Student: The target is UPF0102 protein D1F64_01240 from Hyphomicrobiales.

Target sequence: MTADPKRRRAHLWGLKAEARAALWLRLKGYRILARRYRTPRGEIDLVARRGGTVAIVEVKARDTRDAALEAITPANRRRVVEAANLWLSRNPRYNAATLRFDALLIAPGQWPHHMPNAFDADC

Starting minibinder: QSRFDVIMDFLGKLVNALEEDEIDLPFDIEIFKKLYSFVNKNFSEASEILENGSKEDYKKFFERFKNQ

Tutor: Every structure and binding effect here is a computed prediction, and nothing is measured.

Student: What does the first step, F32I in the binder's second helix, do?

Tutor: F32 rests against target L27. The change is predicted to be tolerated, with no clear gain, so the start remains the baseline. I32 touches target W24 as well as L27, suggesting that an aliphatic side chain can replace the ring on this hydrophobic patch.

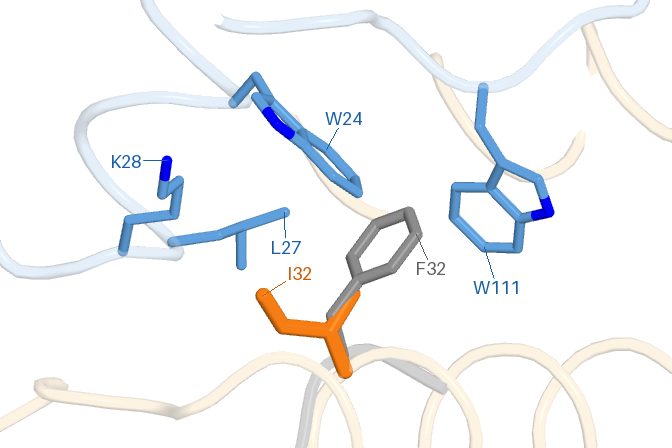
Binder change F32I near target W24, L27 and W111, with the old binder overlaid on the new pose, the old side chain gray, the new one orange and target residues blue. The close-ups each come from a single predicted structure, whose polar contacts are dashed; only those that persist from model to model count as bonds in the text.

Student: What about F4R+D9S+N16F, all in the first helix?

Tutor: F4 lies against target G109, Q110 and W111. D9 touches target K16 and forms a salt bridge with R20, while N16 hydrogen-bonds to target R26 and R35. Predicted affinity is lower, and the baseline stays. The variant has no reliable placement on the target. Lost packing, lost polar contacts or both could be responsible.

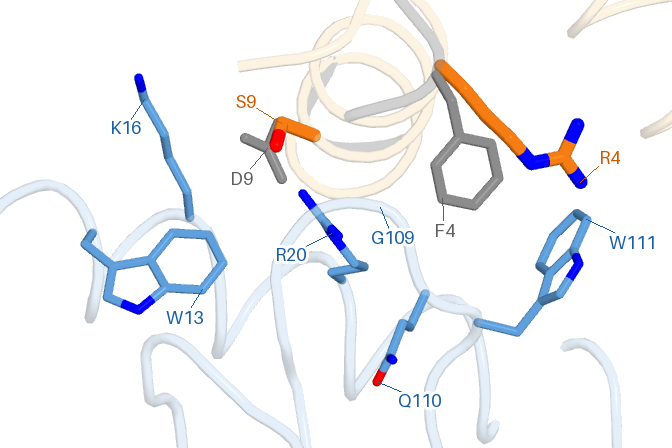
F4R and D9S, overlaid on the earlier pose, near target K16, R20 and G109 to W111.

Student: And D9F alone?

Tutor: This removes the carboxylate beside target K16 and R20. It is inferior by the score and is dropped. The binding mode becomes uncertain, plausibly because a phenyl ring cannot pair with those positive charges.

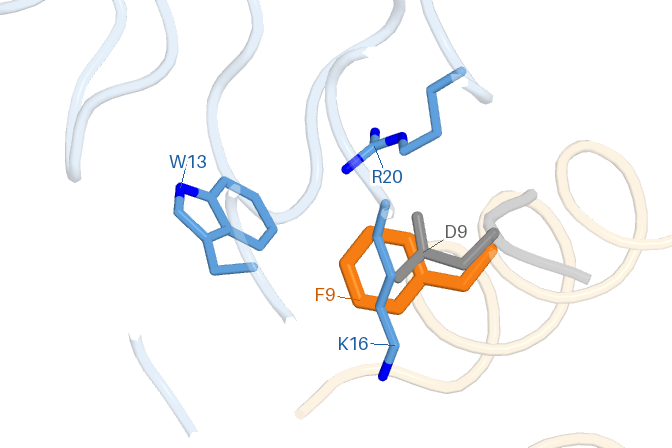
D9F beside target W13, K16 and R20.

Student: How does F4L+E19Q+E51L fare?

Tutor: F4 covers target G109 to W111, E19 forms salt bridges with target R26 and R35, and E51, in the third helix, grazes target K16. The combination is predicted to be severely damaging and is discarded. No dependable complex emerges. Losing a ring and two acids may all matter, but their effects cannot be separated.

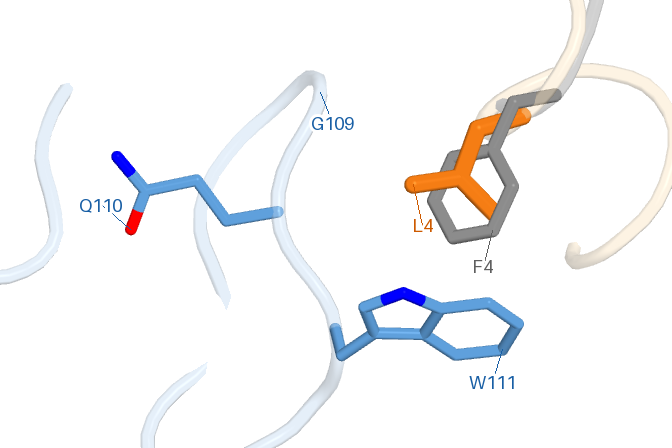
F4L beside target G109, Q110 and W111.

Student: What happens with L25F, in the loop after the first helix?

Tutor: L25 has no lasting contact with the target. Predicted affinity is much higher, and this becomes the baseline. F25 only brushes target L27. Elsewhere, binder I29 settles against that leucine and D9 gains a salt bridge to target K16, while N16 loses its hydrogen bond to target R26. The ring's own contact hardly explains the gain; perhaps it reshapes the loop and positions other residues better.

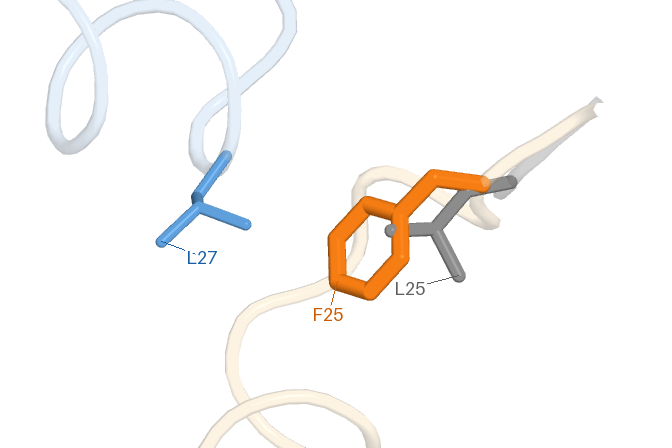
L25F near target L27, with the old binder overlaid on the new pose.

Student: What does D5E do in the first helix?

Tutor: D5 forms a salt bridge with target R20, sits against P108 and hydrogen-bonds to the backbone of G109. The change is far inferior by the score and is not kept. The complex can no longer be modelled with confidence. Since glutamate keeps the charge, its extra methylene probably misplaces the carboxylate between the arginine and the backbone.

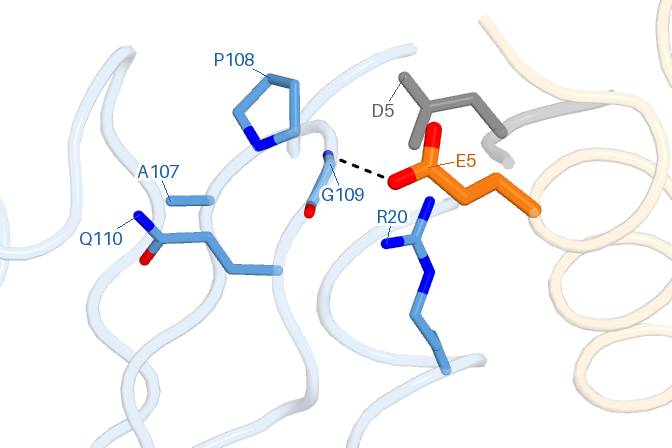
D5E among target R20, P108 and G109.

Student: And S2D, near the binder's N-terminus?

Tutor: S2 just grazes target G109. Predicted affinity is essentially unchanged, so the baseline stands. D2 finds no steady partner, which suggests this position contributes little. Binder F27 and I29 lose some packing without evident cost.

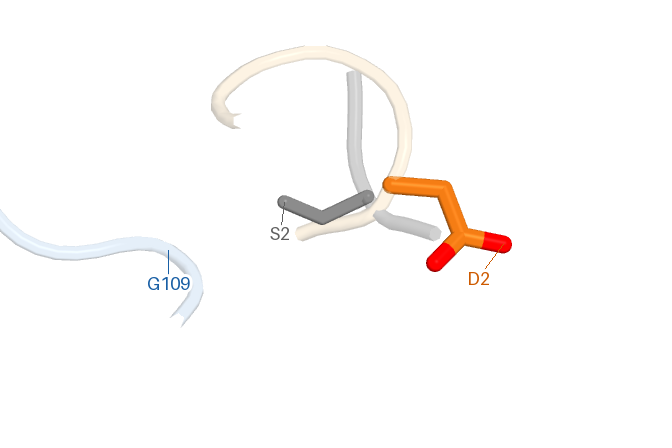
S2D near target G109.

Student: What about D5R?

Tutor: This replaces the aspartate linking target R20, P108 and G109. It is predicted to be strongly damaging and is rejected. There is no trustworthy pose, but a long cation would probably repel target R20, and it cannot accept the backbone hydrogen bond.

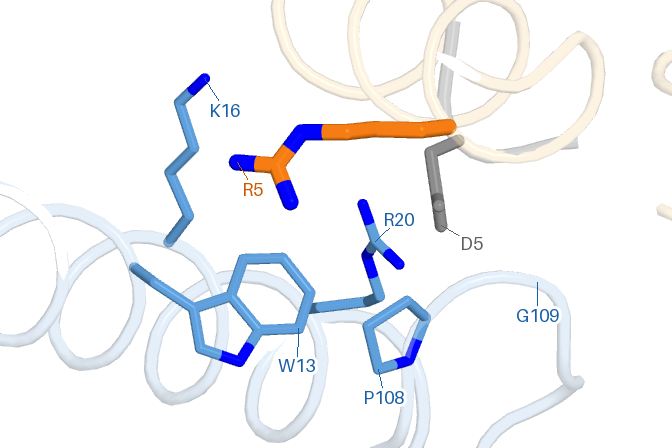
D5R, overlaid on the earlier pose, near target K16, R20, P108 and G109.

Student: How does F4W+D5V+F32P turn out?

Tutor: F4 and D5 hold the target's P108 to W111 loop, with D5 also pairing with R20. F32 now contacts target L23, L27 and W111. Predicted affinity is far lower, and the baseline stays. The binder's placement is unresolved. Valine lacks the carboxylate, proline can disrupt a helix and tryptophan adds bulk, so no single change can be blamed.

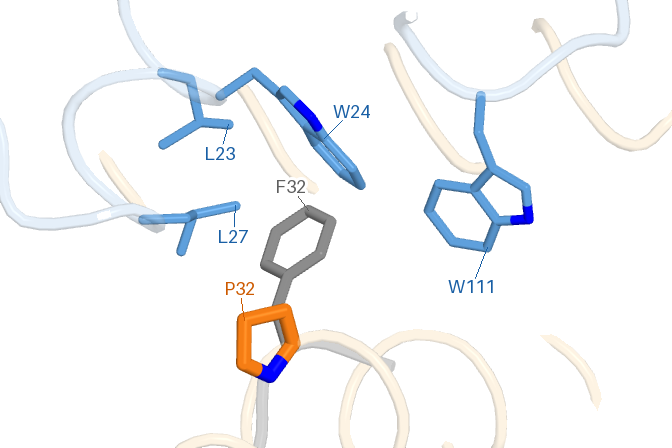
F32P, overlaid on the earlier pose, near target L23, W24, L27 and W111.

Student: What does G12A do, midway along the first helix?

Tutor: G12 makes no regular contact with the target. The change is predicted to be advantageous and joins the baseline. The new methyl group nestles against target A19 and L23, and binder M8 reaches target P112, although D9 loses its salt bridge to target K16. Alanine probably fills a small gap between the helices, and it also favors helical structure more than glycine does.

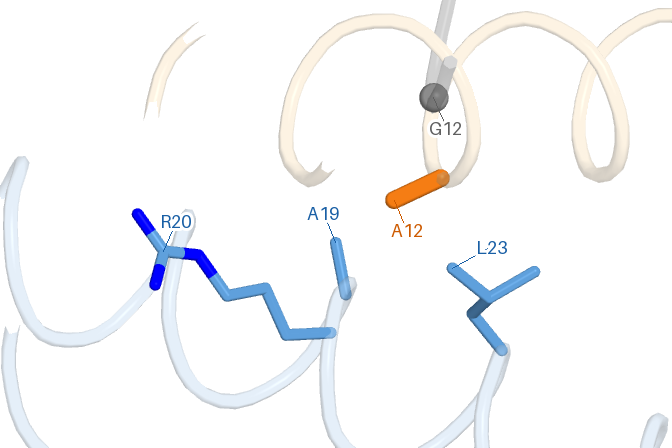
G12A facing target A19, R20 and L23.

Student: And D28K, in the binder's loop?

Tutor: D28 makes only glancing contact with target L27. The variant is much inferior by the score and is set aside. Binder K28 has no stable partner, F27 loses target L23, and I29 loses target L27. The charge reversal may disturb the loop, or be unwelcome near this arginine- and lysine-rich surface.

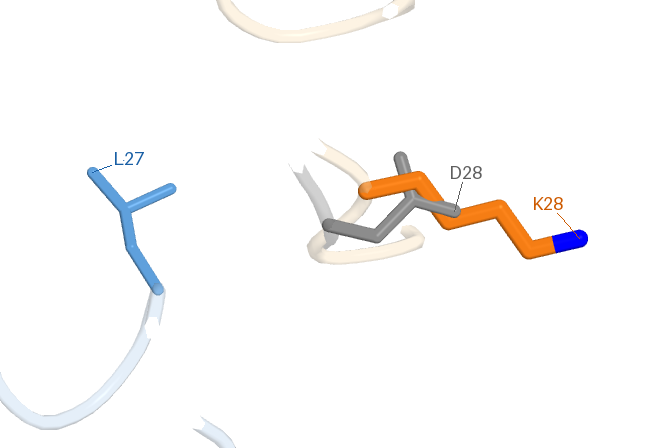
D28K near target L27.

Student: What about L11M+N16Q+F27L?

Tutor: In the first helix, L11 lightly touches target L23, and N16 hydrogen-bonds to target R26 and R35. In the loop, F27 lies against target L23, R26 and L27. The set is superior by the score and becomes the baseline. M11 still only skims target L23, Q16 leans on target R35, and binder L27 on target R26. Binder F25 gains a backbone hydrogen bond to target R26, A12 reaches target R20, and F32 regains target L23, while E19 loses its bridge to target R26. The interface may settle into a better fit, but no one change can take the credit.

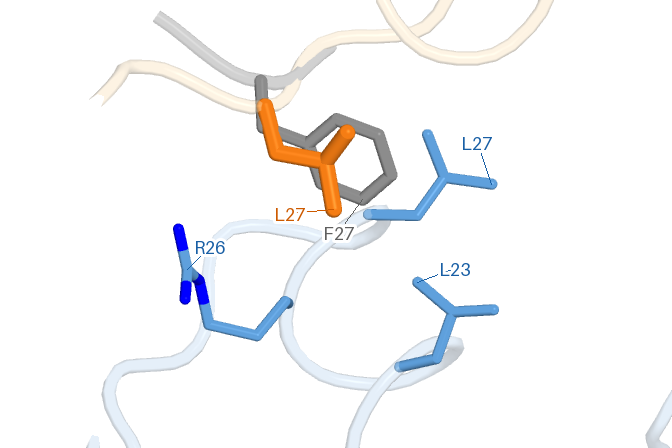
F27L beside target L23, R26 and L27.

Student: How does V15M fare in the first helix?

Tutor: V15 sits against target L23. The change is predicted to be tolerated, with about the same result, and is not adopted. M15 keeps that contact, and binder L27 picks up target L27. The site seems to accept a longer hydrophobic side chain without rewarding it.

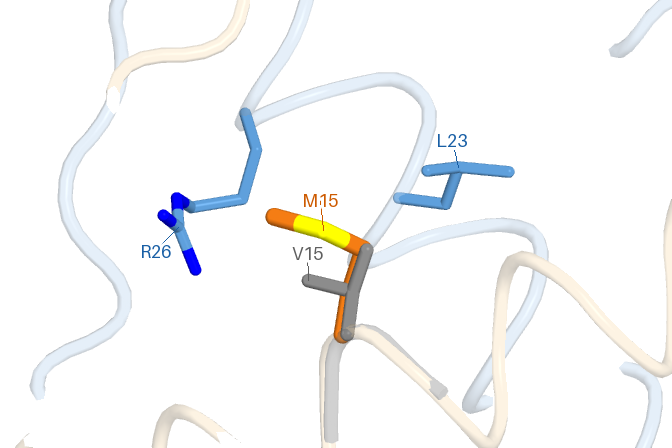
V15M beside target L23 and R26.

Student: What happens with F4S?

Tutor: The F4 ring still covers target G109, Q110 and W111. Predicted affinity falls sharply, so the baseline is retained. S4 makes no sustained contact, binder M8 loses target R20 and P112, and I29 loses target L27. The ring probably anchors this end of the helix and helps seat M8, which a small polar side chain cannot do.

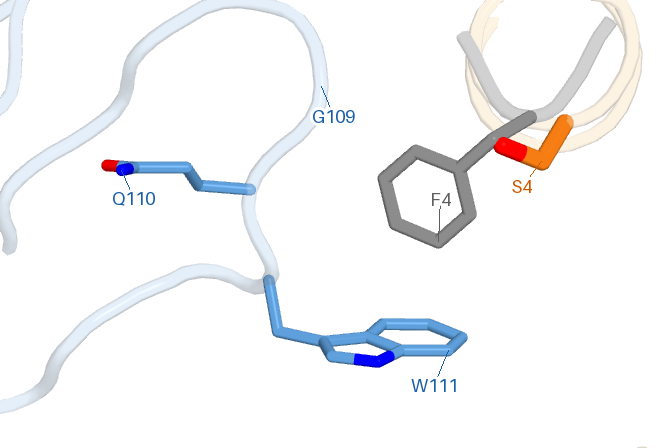
F4S beside target G109, Q110 and W111.

Student: And V15M+I29E+K41E?

Tutor: V15 contacts target L23. In the second helix, I29 rests on target L27 and K41 has no steady target partner. The variant is level with the baseline by the score and is not carried forward. M15 keeps its contact, E29 only grazes target L27, and E41 stays clear. Binder L27 again picks up target L27. The I29 contact may be dispensable, or the other changes may offset its loss.

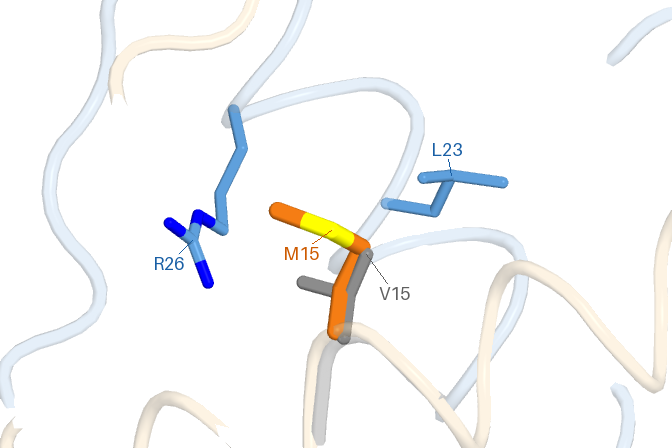
V15M, from the combined change, beside target L23 and R26.

Student: What about D5S+L27H+I29K?

Tutor: D5 engages target R20, P108 and G109, binder L27 rests on target R26, and I29 on target L27. Together these changes are predicted to be highly damaging, and the baseline holds. No convincing pose results. Losing the aspartate is a likely cause, given the single changes there, though the other two may contribute.

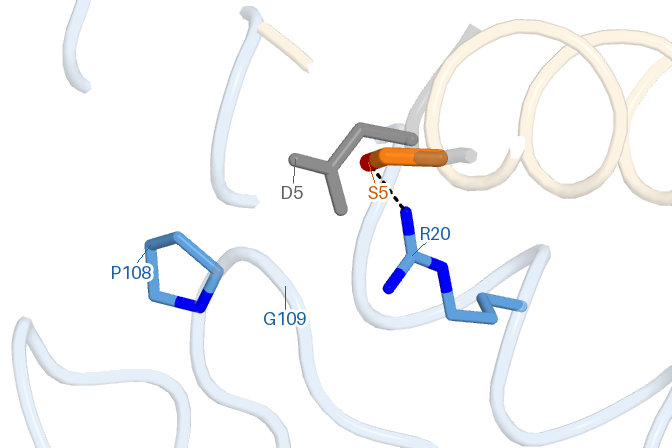
D5S beside target R20, P108 and G109.

Student: Which design is best overall?

Tutor: The one carrying L25F, G12A and L11M+N16Q+F27L. It is far superior to the start by the score, and its interface is predicted with confidence.

Final sequence: QSRFDVIMDFMAKLVQALEEDEIDFPLDIEIFKKLYSFVNKNFSEASEILENGSKEDYKKFFERFKNQ

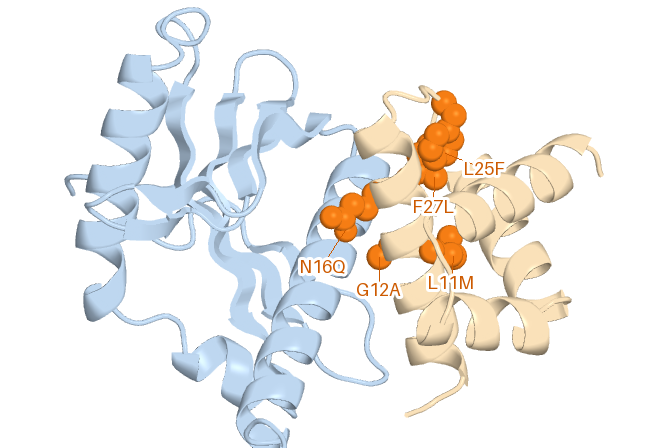
The final complex, with the target pale blue, the binder pale orange and side chains that differ from the start as orange spheres.

Student: What does this target want from a binder?

Tutor: The predictions favor a first helix anchored by F4 on target G109 to W111, and by D5 between target R20 and the backbone of G109. Position 5 appears to need a short acid, since even glutamate fares badly. M8 adds packing against target R20, W111 and P112, and D9 supplies another acid for target R20. Alanine suits position 12, facing target A19 and L23, while valine or methionine serves at 15. At the far end, Q16 and E19 meet target R35, though neither is changed alone.

Beyond that helix, the predictions favor phenylalanine at 25, probably for loop shape, and hydrophobic residues at 27 and 32 against the target's L23 to L27 stretch. They argue against a small polar residue at 4, replacing D5, trading D9 for an aromatic ring, and putting lysine at binder position 28.